# Editing a nanobody against a YdhG-like protein

A loop lysine is the landmark of this site, with the starting nanobody's CDR2 gathered around it. The target is a YdhG-like domain-containing protein from Gammaproteobacteria, and the binder is a 121-residue VHH. All structures and outcomes here are computed predictions, not measurements.

Target sequence: MDFSTSDKVNDFLSDIQSISSEQFDMVIAIRDIFLKANEELVEGIKYDGLVFNVSNILVGGIYTYKEHISIEFSNGANFIDTDSVLEGSGKKRRHLKIYESDDISQKNIAYFVNQAVNN

Starting binder: EVQLLESGGGEVQPGGSLRLSCAASGFTLSSYIMHWYRQAPGKQREWVSTIFSDGSTRYASSVKGRFTISRDNAKNTLYLQMSSLRAEDTAVYYCAKNETPEPYIVGAKYWGQGTLVTVKP

A model of the two together, with the target as the first chain:
């Protein structure tokens, strides 16, 4: 099954589908949010996760832990985050934890993804 | 540096059992998520089983109840105990290591050369 022009992305997604169909569905939904937000995104595999670059700059990624998915934002510290929902204490990186499909809409992922890929 | 060496493959009758081993060097096996994959001739690689750093395990539905993944941290060795083998289990079996020690469910990057399991008709 070919999801991407990248063989590495296809292998990554196929492996998730085999190991956890629930996480696969969530990863696909989050990936679609990223790709829809900016047509210039280039997806790839780095550090065991699905990552997204704009103009060769890493803007975010999706990492599948055993019990949750982490959406990583390379420059998330600079995002508008009025309700302080982003997690992380580093200088630039922030993340969101996604435990179930409902979290995708309830945590307003598209709002933060748009800041990651259009700024 | 990172090396994975599979062994224990061979020919077996249907219903038989085999134990595969994967000797690891260049890293501490228990610090990483480890996998078994298999590839039958002319088919795509298929995930078989995973053992997480905390020792918990997952299995493909096609092998659940028949295969057991385990490890011996003192020997730095991963195992796959296969029982109730069927013709469709015939494949080259590979062990694989994630790139990083992070507890991600996927990320197999380093692979052994494989060991052939043949289940005779």
């Amino acid at each position: 099954m070919d999801f991407s022009t990248s063989d590495k992305v296809n292998d990554f997604l196929s492996d998730i589908q085999s190991i956890s169909s629930e996480q696969f569905d969530m990863v696909i939904a989050i990936r679609d949010i990223f790709l829809k937000a900016n047509e210039e995104l280039v997806e790839g595999i780095k550090y065991d996760g699905l990552v997204f670059n704009v103009s060769n700059i890493l803007v975010g990624g999706i990492y599948t832990y055993k019990e949750h998915i982490s959406i990583e934002f390379s420059n998330g510290a600079n995002f508008i985050d009025t309700d302080s929902v982003l997690e992380g204490s580093g200088k630039k990186r922030r993340h969101l934890k996604i435990y179930e499909s409902d979290d995708i809409s309830q945590k307003n992922i598209a709002y933060f993804v748009n800041q990651a890929v259009n700024n | 540096e990172v090396q994975l060496l599979e062994s224990g493959g061979g020919e077996v009758q249907p219903g038989g059992s085999l134990r595969l081993s994967c000797a690891a060097s260049g890293f501490t096996l228990s610090s990483y998520i480890m996998h078994w994959y298999r590839q039958a001739p002319g088919k795509q690689r298929e995930w078989v089983s995973t053992i997480f750093s905390d020792g918990s395990t997952r299995y493909a539905s096609s092998v659940k109840g028949r295969f057991t993944i385990s490890r011996d941290n003192a020997k730095n060795t991963l195992y796959l105990q296969m029982s109730s083998l069927r013709a469709e289990d015939t494949a080259v079996y590979y062990c694989a290591k994630n790139e990083t020690p992070e507890p991600y469910i996927v990320g197999a990057k380093y692979w052994g050369q494989g060991t052939l399991v043949t289940v005779k008709p």

Numbering runs sequentially along each chain, without an antibody scheme. That lysine, target Lys66, meets binder Phe52, Asp54, Ser56 and Arg58. CDR3 spans target Tyr47, Asp48, the Tyr63–Lys66 segment and a helix bearing Phe12, Asp15, Ile16 and Ile19. The binder's framework reaches the same helix through Tyr37, Arg45 and Trp47.

## Trial 1: serine 31 to aspartate, proline 103 to glycine, valine 106 to arginine

Predicted affinity after these edits is lower than at the start. Binder Arg106 keeps valine's helix contacts and adds a salt bridge to target Asp15, but Gly103 gives up proline's packing against target Tyr65. Binder position 31 has no stable contact either way. A floppier loop or bulk at 106 could be responsible.

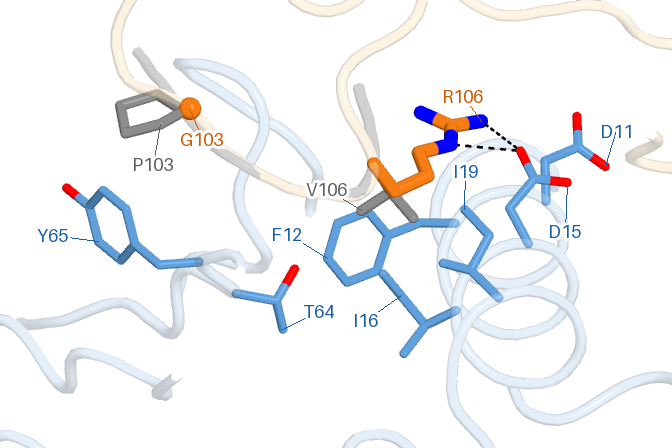
Valine 106 to arginine and proline 103 to glycine, with old side chains gray, new ones orange and target residues, including Asp15 and Tyr65, blue. In every panel, a dashed line is a polar contact in that particular model; the text follows the consensus of the predictions, so the two can differ.

## Trial 2: arginine 58 to histidine, isoleucine 105 to histidine

Computationally, this variant binds far less well than the running best. Binder Arg58 originally hydrogen-bonds to the target Lys66 backbone, while Ile105 sits against target Ile19, Thr64 and Lys66 and pairs backbones with Thr64. The variant cannot be placed reliably, so a poor fit for polar histidine at 105 is only a guess.

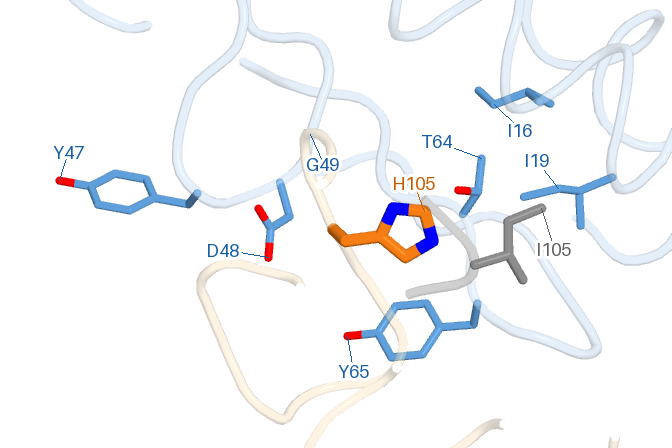
Isoleucine 105 to histidine, overlaid on the earlier pose near target Ile16, Ile19 and Thr64.

## Trial 3: glutamate 102 to aspartate

The predicted effect of this edit on binding is unfavorable. Binder Glu102 only grazes target Tyr65, and the shorter aspartate makes no lasting contact. Binder Tyr104 also loses its packing against target Thr64, suggesting a shift in CDR3.

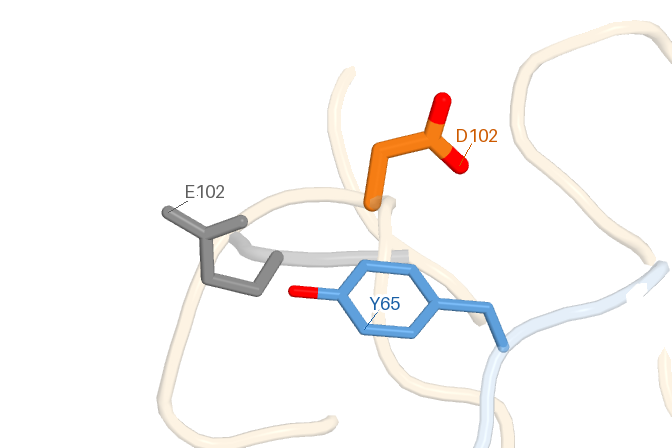
Glutamate 102 to aspartate beside target Tyr65.

## Trial 4: threonine 50 to aspartate, phenylalanine 52 to tyrosine, glutamate 102 to aspartate

The outcome is a large loss of predicted binding. Beforehand, binder Thr50 brushes target Ile19 and Phe52 rests on target Lys66; afterward, there is no trustworthy pose. Asp102 is already unfavorable alone, and a charge beside hydrophobic Ile19 may add to the cost.

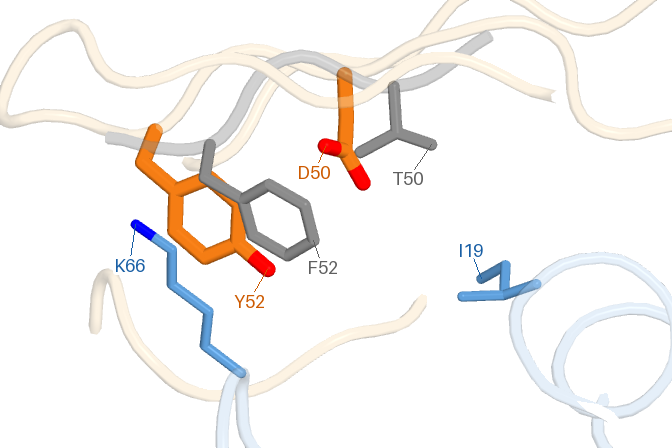
Phenylalanine 52 to tyrosine and threonine 50 to aspartate, with target Ile19 and Lys66.

## Trial 5: aspartate 54 to asparagine, glutamate 99 to lysine, proline 103 to alanine

Modelled affinity turns out about unchanged, and the starting design stays. The binder loses Asp54's salt bridge to target Lys66 and Pro103's packing on target Tyr65. However, Lys99 removes a negative charge near target Asp48, binder Ala108 gains a backbone hydrogen bond to that aspartate, and binder Lys109 pairs with target Asp15. Gains and losses plausibly cancel.

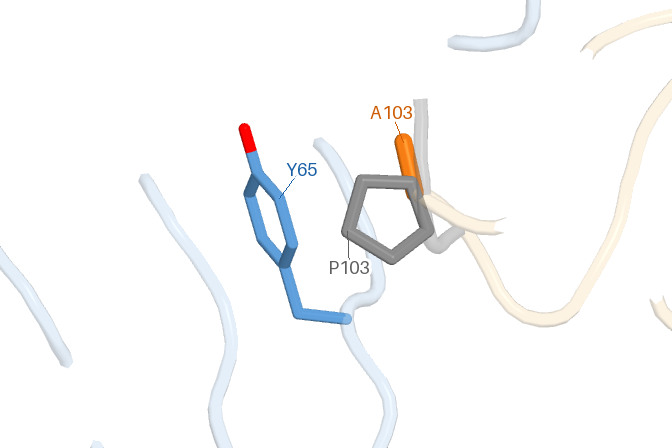
Proline 103 to alanine beside target Tyr65.

## Trial 6: glutamate 99 to arginine, glutamate 102 to methionine

Computationally, this binder compares favorably with the running best, and both edits are carried forward. Binder Arg99 turns a like-charge encounter with target Asp48 into a salt bridge, while Met102 still only skims target Tyr65. The binder's Ala108 and Lys109 contacts from trial 5 reappear, although its Thr100 stops hydrogen-bonding to Asp48. Charge matching is the likelier explanation, but neither edit is tested alone.

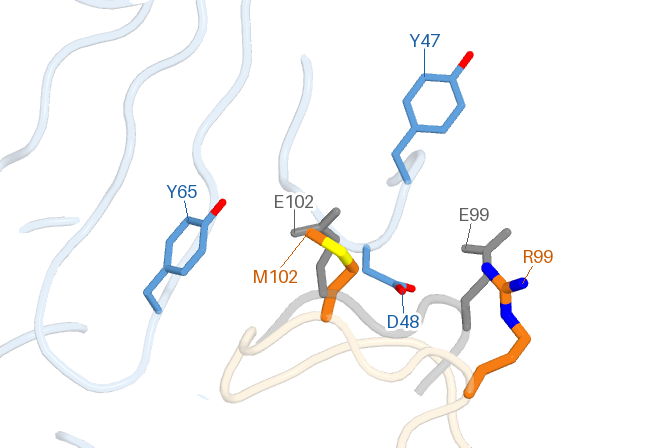
Glutamate 99 to arginine and glutamate 102 to methionine, with target Tyr47, Asp48 and Tyr65.

## Trial 7: valine 106 to isoleucine

This edit has an unfavorable effect on computed binding. Binder Ile106 still meets target Phe12, Asp15 and Ile16 and adds a backbone hydrogen bond to Thr64, but binder Tyr37 loses its hold on Asp15. The extra carbon may nudge the helix away from the framework.

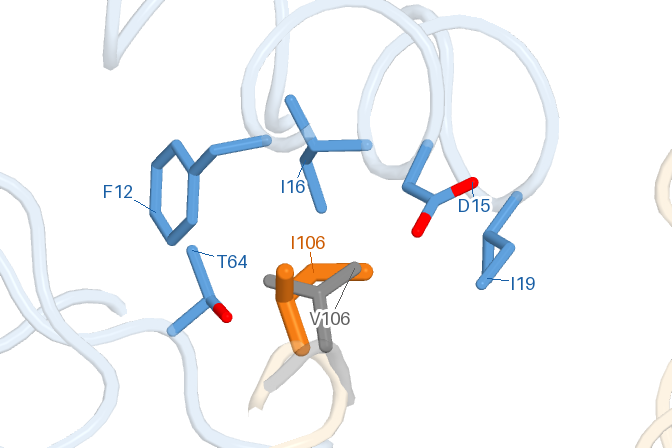
Valine 106 to isoleucine among target Phe12, Asp15, Ile16 and Thr64.

## Trial 8: tyrosine 104 to histidine

The result is a predicted loss of binding. Binder His104 keeps the packing against target Asp48, Tyr63 and Tyr65 and adds a hydrogen bond to Tyr65, yet binder Arg99's salt bridge disappears. The smaller, more polar ring may support its surroundings less well.

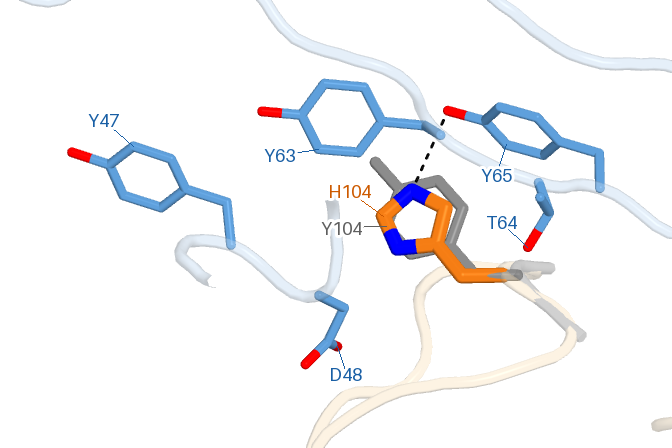
Tyrosine 104 to histidine among target Asp48, Tyr63 and Tyr65.

## Trial 9: proline 101 to threonine, proline 103 to aspartate, valine 106 to alanine

Predicted affinity comes out higher, so these edits join the running best. Binder position 103 trades packing on target Tyr65 for a backbone-to-backbone hydrogen bond with Lys66. Replacing proline frees a backbone NH and relaxes the chain, which may permit this. Binder Ala106 keeps target Phe12 and Ile16 but releases Asp15, and binder position 101 remains without a stable contact. The individual contributions cannot be separated.

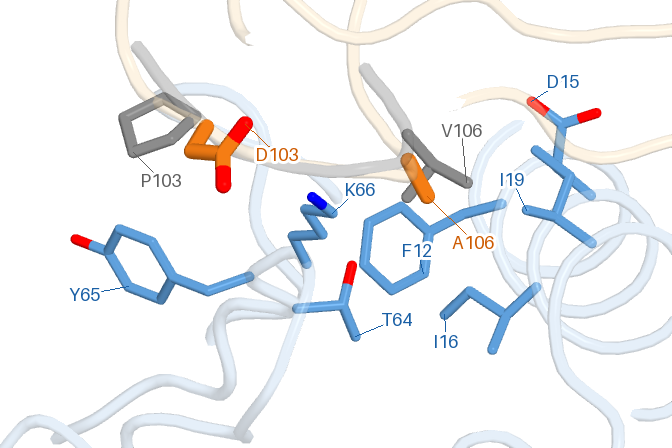
Valine 106 to alanine and proline 103 to aspartate, with target Phe12, Ile16, Tyr65 and Lys66.

## Trial 10: threonine 50 to lysine, aspartate 54 to tyrosine, glycine 107 to arginine

In the calculation, this variant binds much less well than the running best. No dependable pose emerges to explain why. The edits remove the binder's acidic partner for target Lys66 and put long cations where small residues lie near target Ile19, Phe12 and Asp48; any of these could hurt.

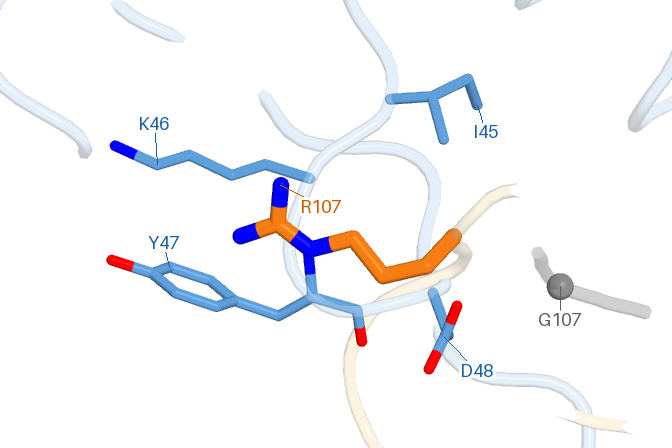
Glycine 107 to arginine, overlaid on the earlier pose near target Lys46, Tyr47 and Asp48.

## Trial 11: serine 56 to glutamine, arginine 58 to aspartate, tyrosine 104 to phenylalanine

The modelled effect on binding is strongly unfavorable. Binder Gln56 still hydrogen-bonds to target Lys66 and Phe104 retains tyrosine's packing, while Asp58 loses the bond to the Lys66 backbone. These contacts hardly explain so large a drop; the charge reversal or missing hydroxyl may matter.

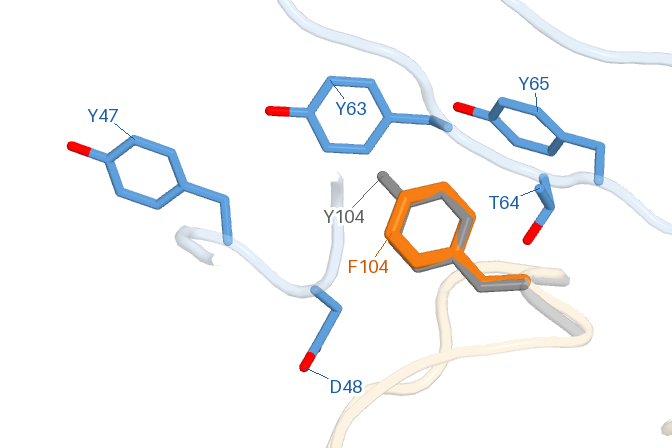
Tyrosine 104 to phenylalanine among target Asp48, Tyr63 and Tyr65.

## Trial 12: isoleucine 33 to valine

The outcome is a gain in predicted binding, and the edit is kept. Neither side chain at this CDR1 position steadily touches the target. Yet binder Arg99 and Ala108 now settle against target Tyr47, and Ala108 pairs backbones with it. Trimming residue 33 presumably gives CDR3 room to seat differently.

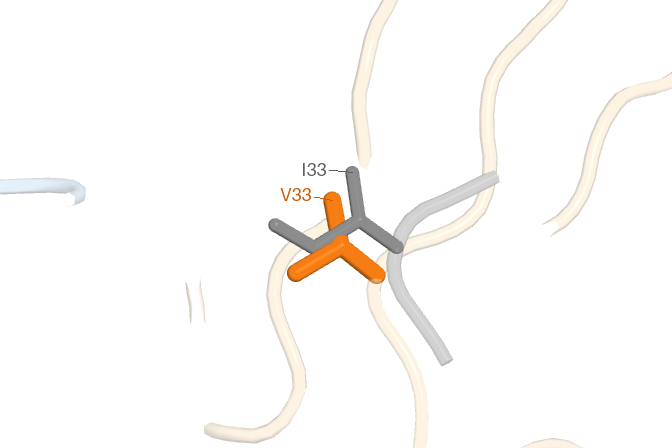
Isoleucine 33 to valine, with no target residue near enough to draw.

## Trial 13: alanine 106 to arginine

Expected affinity after this edit is lower. Binder Arg106 touches more of the helix and forms a salt bridge with target Asp15, but binder Tyr37 loses Asp15 and Arg99 comes off target Tyr47. As with isoleucine, a larger residue here seems to win contacts at its neighbors' expense.

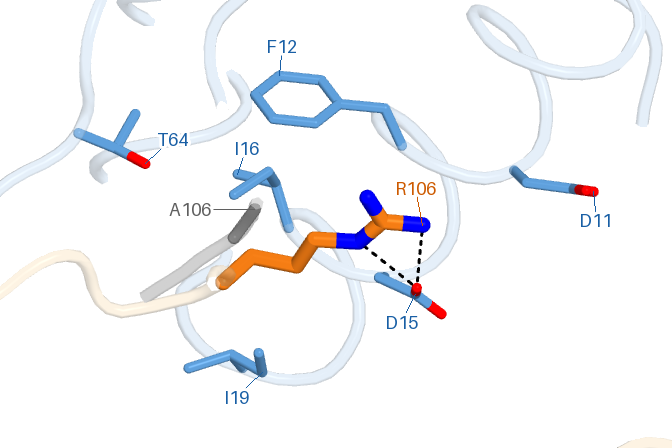
Alanine 106 to arginine against target Phe12, Asp15, Ile16 and Ile19.

## Trial 14: glycine 107 to arginine

Computationally, this binder falls far below the running best. Its Arg107 gains a salt bridge with target Asp48, but its Arg99 and Ala108 lose their contacts with target Tyr47, including the backbone pairing. Glycine's small size or backbone freedom probably allows that close approach.

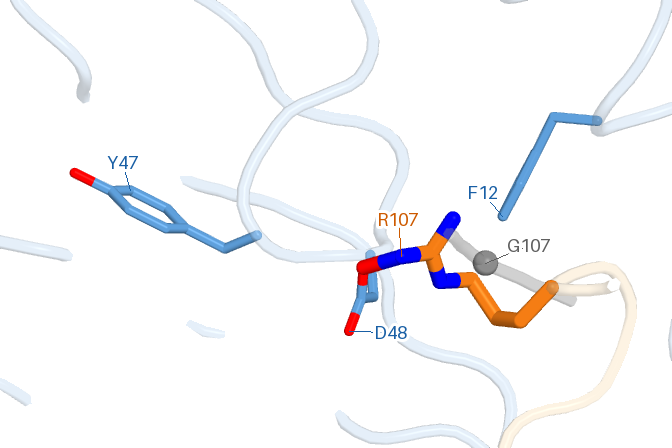
Glycine 107 to arginine near target Phe12, Tyr47 and Asp48.

## Trial 15: phenylalanine 52 to tyrosine, arginine 58 to threonine

The predicted effect is essentially nil, and the edits are not kept. Binder Tyr52 lies against target Lys66 as phenylalanine does. Thr58 loses arginine's hydrogen bond, while binder Asp103 gains packing on target Tyr65 and Lys66. That bond thus appears dispensable, so its loss alone is unlikely to explain trials 2 and 11.

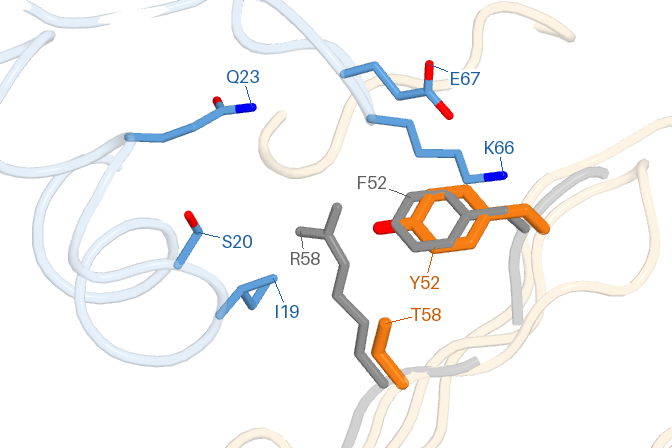
Arginine 58 to threonine and phenylalanine 52 to tyrosine, near target Ile19, Lys66 and Glu67.

## Trial 16: threonine 100 to arginine, tyrosine 104 to proline

The result is a large loss of modelled binding. Binder Arg100 reaches target Asp48 and hydrogen-bonds to the Tyr47 backbone, but Pro104 abandons the ring's packing on target Asp48, Tyr63 and Tyr65. Binder Arg99 also loses its salt bridge, as in trial 8, which points toward position 104 without isolating it.

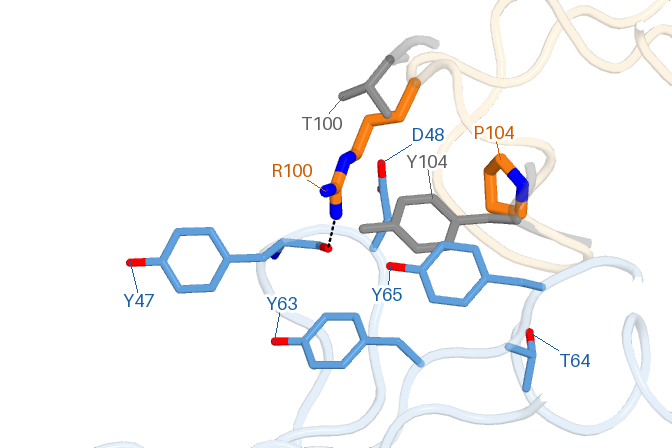
Tyrosine 104 to proline and threonine 100 to arginine, with target Tyr47, Asp48, Tyr63 and Tyr65.

## The overall best

The design from trial 12 is the best, with a confidently modelled interface and far better predicted binding than the start. It carries Val33, Arg99, Thr101, Met102, Asp103 and Ala106.

Final binder: EVQLLESGGGEVQPGGSLRLSCAASGFTLSSYVMHWYRQAPGKQREWVSTIFSDGSTRYASSVKGRFTISRDNAKNTLYLQMSSLRAEDTAVYYCAKNRTTMDYIAGAKYWGQGTLVTVKP

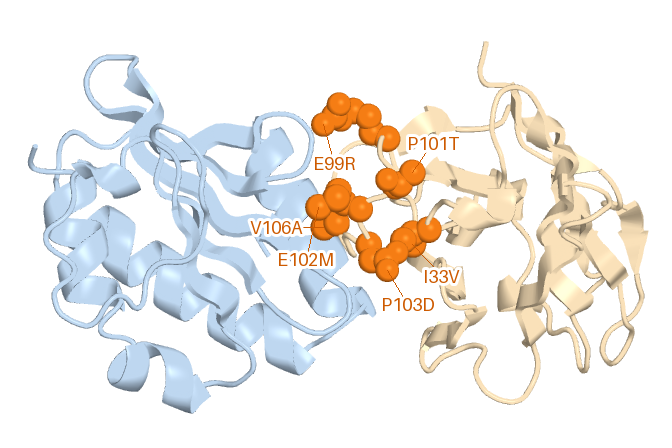
The final complex, with the target pale blue, the binder pale orange and side chains that differ from the start as orange spheres.

## What this target wants

The predictions favor a close-fitting CDR3 that pairs backbone with backbone: binder Asp103 with target Lys66, Ile105 with Thr64, and Ala108 with Tyr47. They favor tyrosine at binder 104 against target Tyr63 and Tyr65, a small residue at 106 facing the helix, glycine at 107 and valine at 33. The best design also keeps hydrophobic Ile105 and Trp47 against target Ile19.

The favored charge pattern sets binder Arg99 opposite target Asp48, Lys109 opposite Asp15, and Asp54 opposite Lys66, with an aromatic ring at binder 52 alongside that lysine. Binder position 58 appears to tolerate threonine.

The predictions discourage bulk at binder 106 or 107, replacing Tyr104 and aspartate at 102. Less certainly, they disfavor an acid at 99 or a charge at 50. A new salt bridge is not expected to pay if it pulls binder Tyr37 off target Asp15 or lifts CDR3 from target Tyr47.